Side-chain swaps in a minibinder against SMI1

The starting design was a 66-residue minibinder that laid its first helix across a helical face of the cell wall assembly regulator SMI1 from Actinomycetes.

Target, possibly a single domain: MKRTDLELVSALLNRPLPSDLVAWWRMSCGVTNHVGGILIPPNYVPYDIDRVIDTRESLLETWVEGVSEHDIAALVDEPAGTPVSGWLPVWLPVAGDGGGGDLFVDVRSGPLSGCVMRWDKVEAAEFEPLWPSISVMLSDIADALEHGVEIDGVRAVVVEDQMLDWH

Starting binder: EEEEDEDISEILRFIAKALIRLLKSNGISLKDFITFDSLFRFLLELVKDEFEEEEEEEEEEEEEEE

Modelled complex:
Amino acid sequence: MKRTDLELVSALLNRPLPSDLVAWWRMSCGVTNHVGGILIPPNYVPYDIDRVIDTRESLLETWVEGVSEHDIAALVDEPAGTPVSGWLPVWLPVAGDGGGGDLFVDVRSGPLSGCVMRWDKVEAAEFEPLWPSISVMLSDIADALEHGVEIDGVRAVVVEDQMLDWH
Amino acid sequence: EEEEDEDISEILRFIAKALIRLLKSNGISLKDFITFDSLFRFLLELVKDEFEEEEEEEEEEEEEEE
């Protein structure tokens, strides 16, 4: 990952990026075309940085363009983790399920700033946060892989193509 | 005040080791990892020297035990 890509994303968001997300992206960012290599349960594959930018742009065009600046500002002022029936420009998509669902990082203020939330093209962001941070998400994945513990009722498995999945 | 690089690096190394152990317990050798996705290859490269040394030590012990 190039440092100019990190600067571009930070500038597009017009907010500091969570430091754990930046650290993750500096080391390795995303998977481009790997089907069945599902790092994040139950079915999310991390985006590379180009896909992060493209996905954010698409969501802004579809869900934010045409919403009044006043309404957007009011939603942005709510604490991170607060459900929204739409998309916000301060959200950063980081993983996808290949079927209209995304995980995103919510950098609104508050105790859950930097939390990982779920987006779905039908339900928007009307879900509770999944993890309080990228660091906690990765730590939970680490524990599940090492100790076979469940995350939301699924466990790490190796499927017939020698790939990680979650059942 | 951003020392998160070391914390995330340790978590990613732990993920890599746990994943490699899971794959090996399912009969997949380190040699087969080269066909995996770029993320899995990156994770392998983080820890590959540690696992290659373990395999060499195990092979040497087996040869000595004849």

All structures and binding effects here came from computation, and none was measured. The binder's Ile8, Ile11, Leu12 and Ile15 covered a greasy patch around the target's Trp24, Met27, Leu138 and Leu145, flanked by salt bridges to the target's Arg26 and Glu146. The end of that helix and the following loop reached the target's strands at Val158 and Gln162, and a second helix lay alongside. Each step made swaps in the binder, starting from the best design so far, the template.

The first step, D5Q, was expected to leave binding as it was. The binder's Asp5 had formed a salt bridge with the target's Arg26. Glutamine leaned on Arg26 and hydrogen-bonded to the backbone of the target's Ala23, apparently an even trade. The template kept its aspartate.

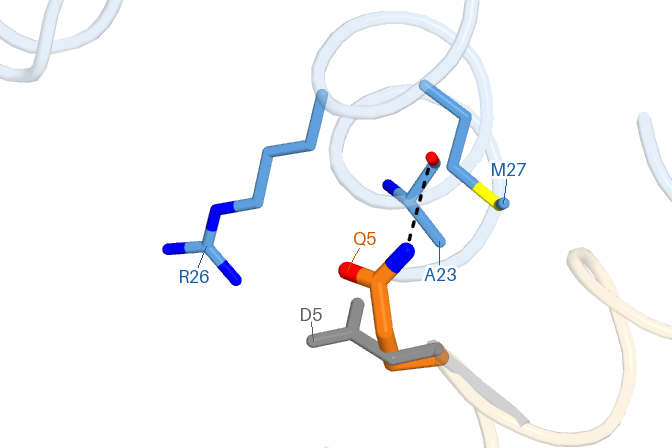
D5Q beside the target's Ala23, Arg26 and Met27, with the old side chain gray, the new one orange and target residues blue. Throughout, dashed lines are the polar contacts of just the one model drawn; some don't hold up in repeat predictions, and the text doesn't count them.

E2S with F42M yielded a binder predicted to grip just as firmly, and neither was kept. Position 2 had no stable contact with either side chain. Methionine, more flexible than the binder's Phe42, stayed on the target's Ser28 but exchanged Met27 for Val31.

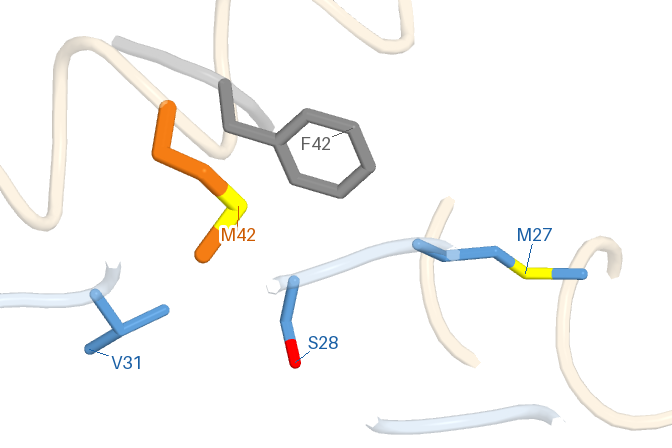
F42M with the target's Met27, Ser28 and Val31.

With L22A and F36V, predicted binding suffered badly. The binder's Leu22 had rested on the target's Val158, and its Phe36 on Gln162. The variant could not be placed reliably, so lost hydrophobic bulk at one site or both is only an inferred cause.

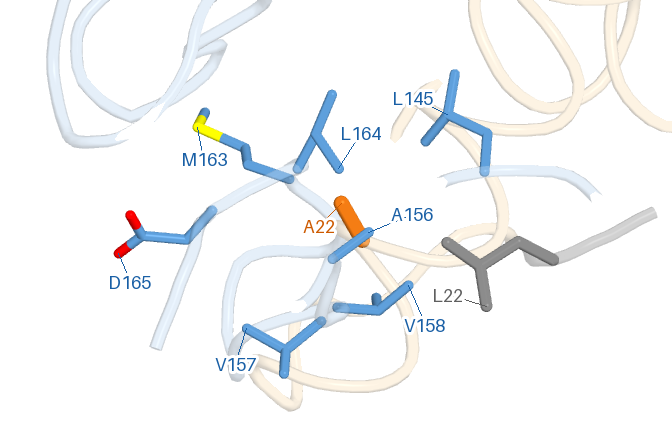
L22A laid onto the earlier pose, near the target's Ala156, Val157 and Val158.

Introducing E2Q and I11L lowered predicted binding sharply and left no trustworthy pose. Since position 2 was off the interface and had tolerated serine, I suspect the binder's Ile11, which sat against the target's Leu138. Leucine has the same volume but branches farther from the backbone, which could spoil a close fit.

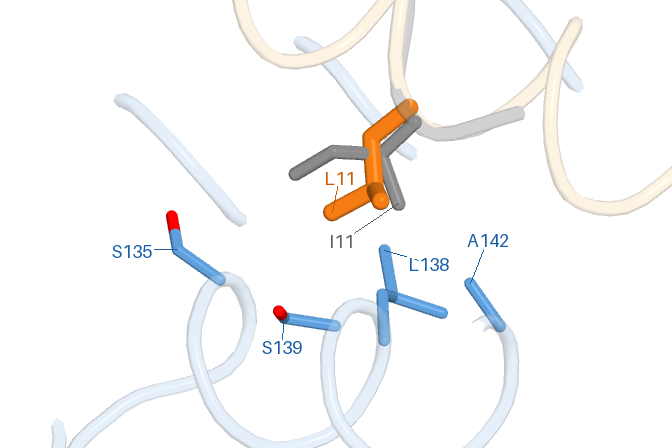
I11L with the target's Ser135, Leu138 and Ala142.

With A18G and N26Q, computed binding came out stronger, and the pair became the new template. The binder's Ala18 had pressed on the target's Leu145 and Glu146, which glycine merely grazed. Gln26, a methylene longer than asparagine, still lay on the target's Val158 and now hydrogen-bonded to its backbone. The binder's Asp37 also found the backbone of the target's Gly37, though its Arg21 lost the salt bridge to Glu146. Either swap could have driven the gain.

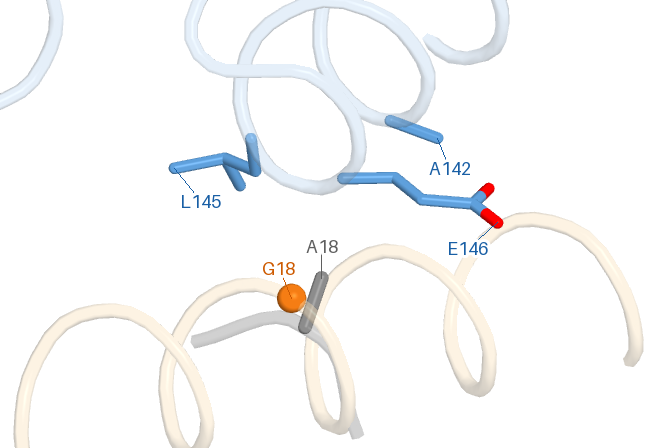
A18G opposite the target's Ala142, Leu145 and Glu146.

G18E looked likely to make a far poorer binder, and no credible pose emerged. Glutamate would put bulk and negative charge right beside the target's Leu145 and Glu146, so crowding, repulsion or both were plausible.

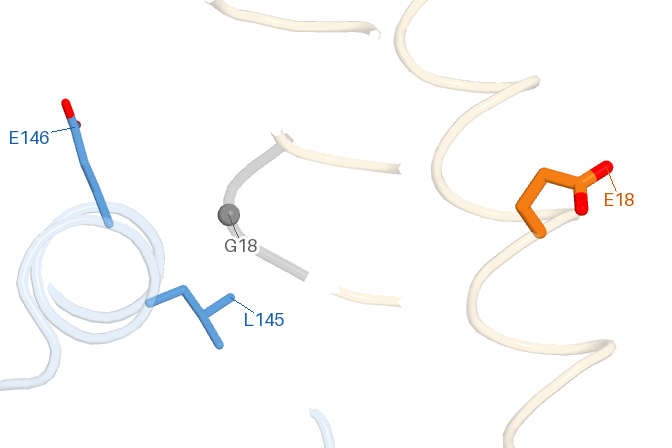
G18E laid onto the earlier pose, facing the target's Leu145 and Glu146.

F14R, T35S and F42Y together were expected to leave binding unchanged. The binder's Phe14 had only brushed the target's Ala142, whereas arginine formed salt bridges with Asp143 and Glu146. Tyr42 hydrogen-bonded to the backbone of the target's Met27, while Ser35 lost threonine's faint touch on Gln162 and the binder's Glu4 left the surface. The new polar bonds brought no net benefit, and the template stood.

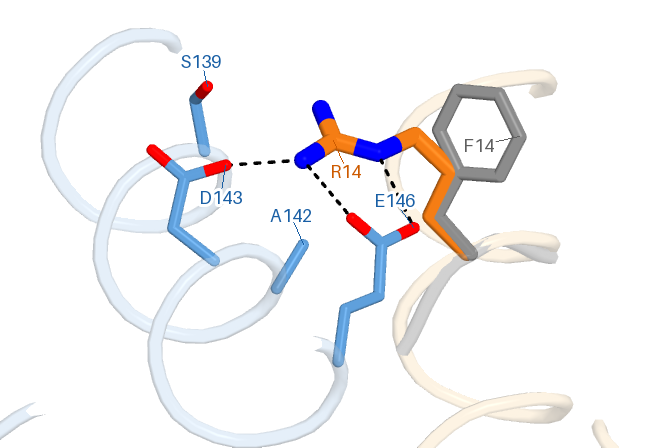
F14R with the target's Ala142, Asp143 and Glu146.

I8Y, I11F and S38V yielded a binder predicted to grip far less firmly, with no dependable placement. The binder's Ile8 had nestled among the target's Ala23, Trp24 and Met27, with Ile11 on Leu138. Aromatic rings may have overfilled that space, although valine replacing Ser38 beside the target's Thr32 could also have contributed.

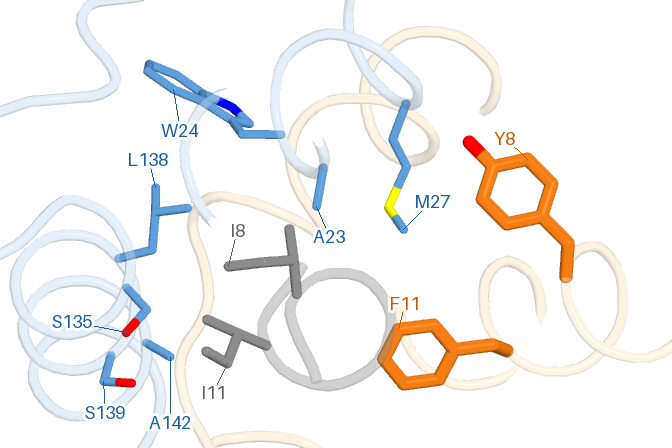
I8Y and I11F laid onto the earlier pose, near the target's Trp24, Met27 and Leu138.

For I8L, F14E and D37N, modelled binding suffered heavily. Leu8 reached the target's Leu138 but let go of Asp20, Met27 and Ser135. Glu14 touched as lightly as phenylalanine had, while bringing negative charge toward an acidic patch. Asn37 lost aspartate's contacts, including the bond to the target's Gly37, and the binder's Gln26 lost its backbone bond too. The damage could not be pinned on one swap.

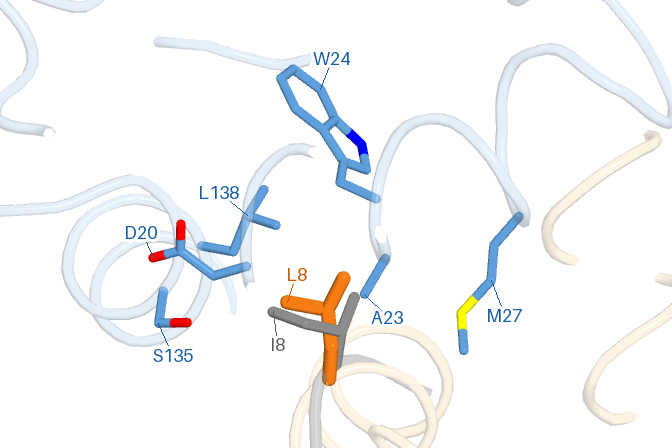
I8L among the target's Ala23, Trp24, Met27 and Leu138.

Introducing S9L, S25R and S38P raised predicted binding, and all were carried forward. Leu9 offered the target's Met27 a greasier partner than serine. Where the binder's Ser25 had made no lasting contact, arginine reached the backbone of the target's Leu145 and Glu146, near a helix end where free carbonyls welcome a positive donor. Pro38 left the target's Thr32 to skim His34, and may have steadied the start of the binder's second helix. Their separate shares remained unknown.

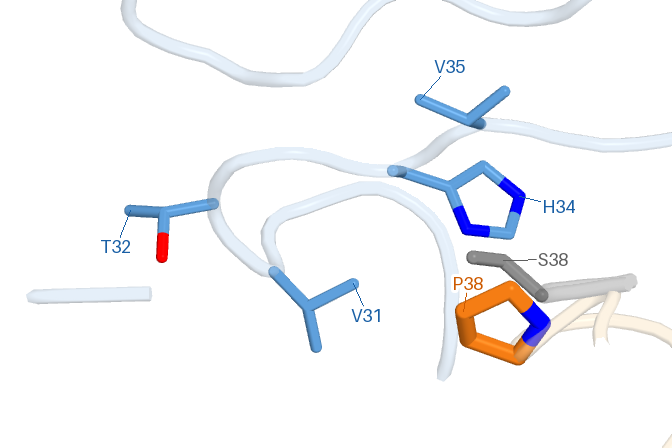
S38P near the target's Val31, Thr32 and His34.

With I11V, G18R and R21Q, computed binding came out much weaker, and the pose was unresolved. Valine would shorten the binder's reach toward the target's Ser135 and Leu138, and glutamine would remove Arg21's salt bridge to Glu146, present again in this template. Arg18 carried the opposite charge to the earlier glutamate, so if that position was responsible, size was the likelier problem.

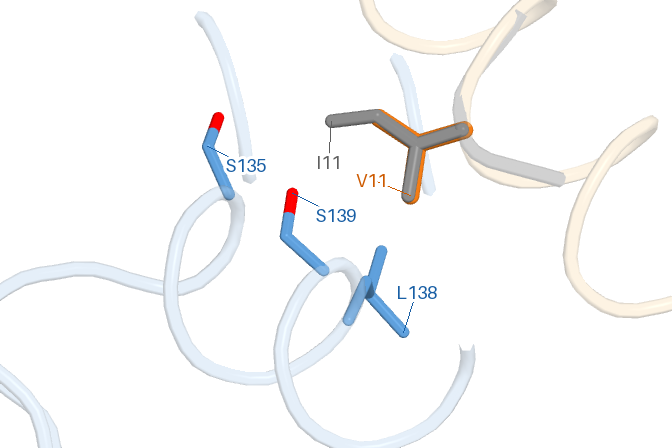
I11V laid onto the earlier pose, by the target's Ser135, Leu138 and Ser139.

F36K likely made a better binder in the model, and joined the template. Neither phenylalanine nor lysine held a stable contact here, so the contacts did not explain the gain. Lysine may simply suit an exposed loop on a very acidic binder. That Phe36 was dispensable here also cast suspicion back on L22A in the earlier pair.

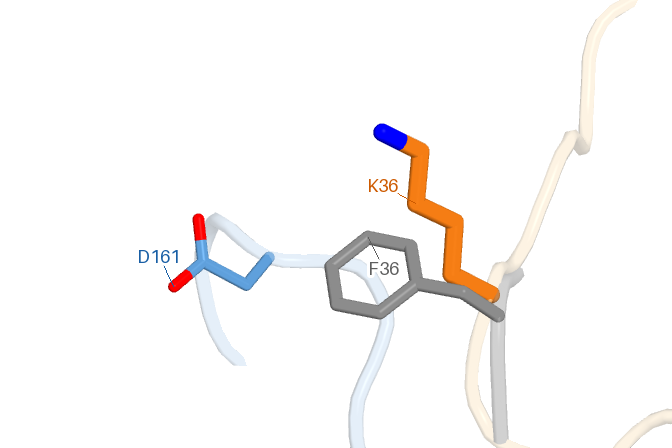
F36K near the target's Asp161.

I8M was expected to leave binding about the same, and was not adopted. Methionine kept isoleucine's hold on the target's Asp20, Ala23, Trp24 and Met27 and traded Ser135 for Leu138, while the binder's Ile15 slipped off Ile141 and Leu145. A flexible chain could apparently adapt to this site.

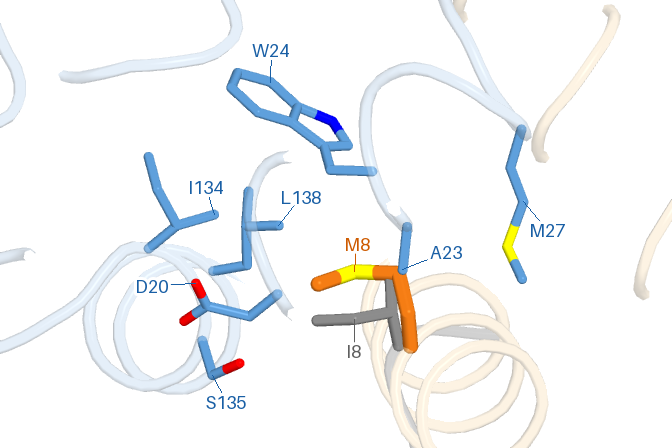
I8M with the target's Trp24, Met27, Ser135 and Leu138.

R21A, R25K and L39I yielded a binder predicted to grip less firmly. Ala21 gave up the salt bridge to the target's Glu146, and Lys25, though still positive, did not reproduce arginine's backbone bonds. The binder's residue 39 moved from the target's own Leu39 to His34. Any of these losses could have mattered.

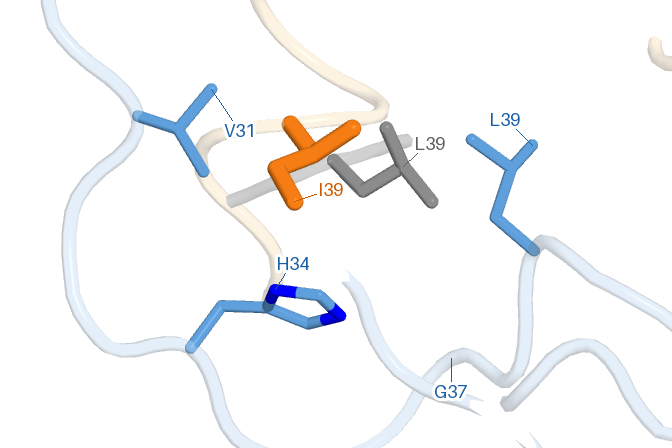
L39I with the target's His34, Gly37 and Leu39.

With I15V and I28V, predicted binding suffered. The binder's Ile15 had spanned the target's Leu138, Ile141, Ala142 and Leu145, but valine reached only Ala142. Val28 left the target's Val158 and just skimmed Gln162, and the binder's Thr35 lost its bond to the Gln162 backbone. Trimming a carbon from each seemed to loosen both helix and loop.

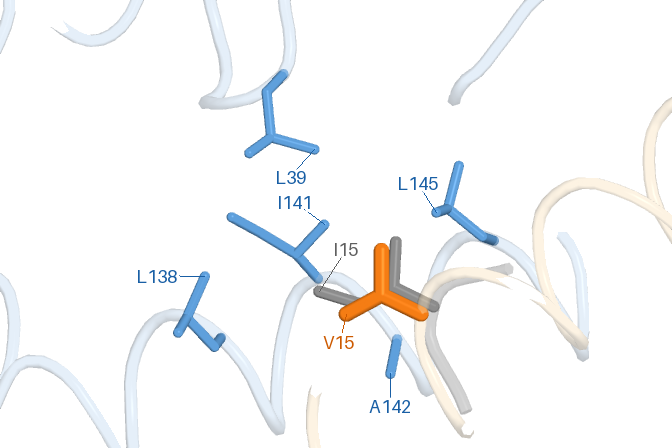
I15V with the target's Leu138, Ile141, Ala142 and Leu145.

Introducing I28V with L46F lowered predicted binding. Val28 stayed on the target's Val158 this time, and Phe46 made a glancing contact with Met27 that leucine had lacked. Yet the binder's Thr35 again lost its backbone bond, and its Phe40 again left the target's Met163, hinting that Ile28 helped position the loop.

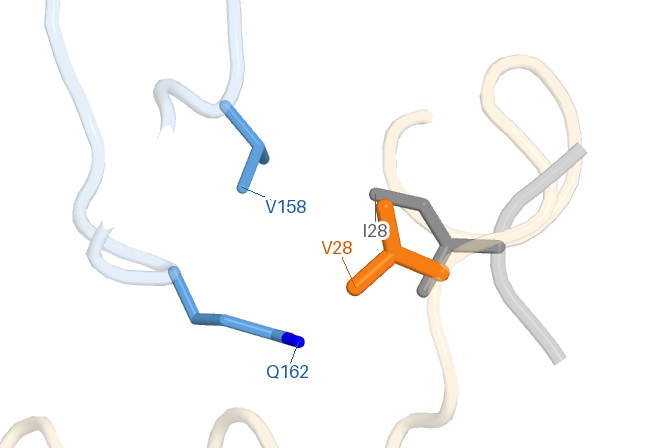
I28V beside the target's Val158 and Gln162.

With I15V and L19W, computed binding came out far weaker. Val15 again reached only the target's Ala142. Tryptophan settled on the target's Leu164, where the binder's Leu19 had just grazed Leu145, but the backbone bonds from the binder's Thr35 and Asp37 disappeared. The large ring may have wedged the loop away.

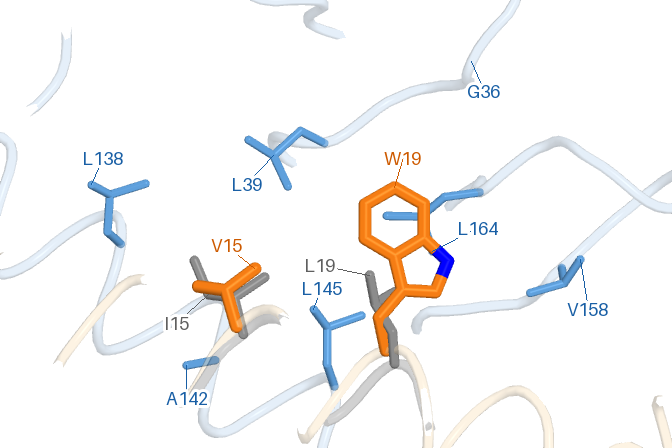
I15V and L19W among the target's Leu138, Ala142, Leu145 and Leu164.

E4S with I8M was predicted to be on par with the template, which stayed. The binder's Glu4 had leaned on the target's Ser19, and serine added a hydrogen bond there, to no evident benefit at this exposed edge. Met8 made the same exchange of the target's Ser135 for Leu138 as before.

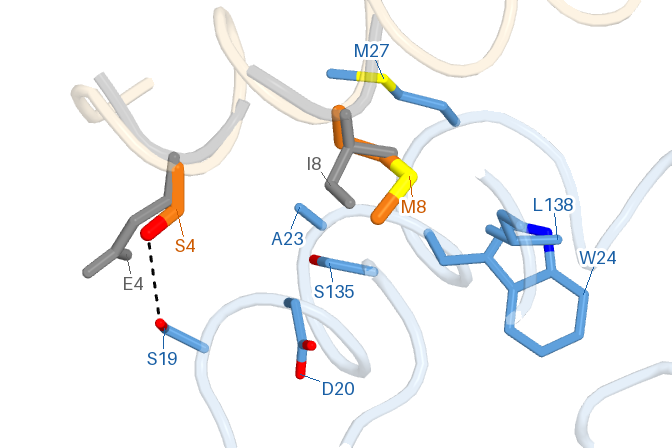
I8M and E4S with the target's Ser19, Asp20, Trp24 and Met27.

The best design overall carried S9L, A18G, S25R, N26Q, F36K and S38P. It had a confidently modelled interface and was predicted to bind far better than the start.

Final binder: EEEEDEDILEILRFIAKGLIRLLKRQGISLKDFITKDPLFRFLLELVKDEFEEEEEEEEEEEEEEE

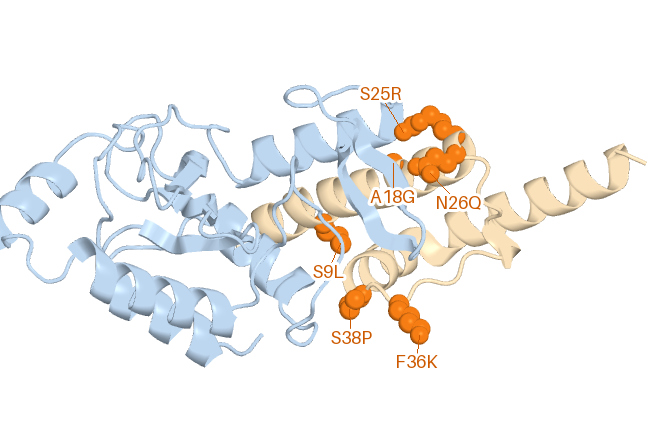
The final complex, with the target pale blue, the binder pale orange and side chains that differ from the start as orange spheres.

The predictions favored a closely fitted aliphatic face against the target's Trp24, Met27, Leu138 and Leu145: isoleucine or methionine at binder position 8, isoleucine at 11 and 15, and leucine at 9 and 12. Glycine suited position 18, with Arg21 pairing with the target's Glu146 and Arg25 bonding to the nearby backbone. Around the target's Val158, the preferred designs had Leu22, Ile28 and a hydrogen-bonding Gln26. Beyond that, Thr35 and Asp37 bonded to target backbone, Phe40 covered the target's Met163 and Leu164, lysine beat phenylalanine at 36, and proline fitted at 38. Binder positions 4, 5 and 42 were more forgiving.

The clearest thing to avoid was a long side chain at binder position 18, glutamate above all. On evidence from combined swaps, the predictions also disfavored replacing Ile11, putting tyrosine or leucine at 8, putting tryptophan at 19, shortening 15, 22 or 28, and giving up Asp37 or the arginines at 21 and 25.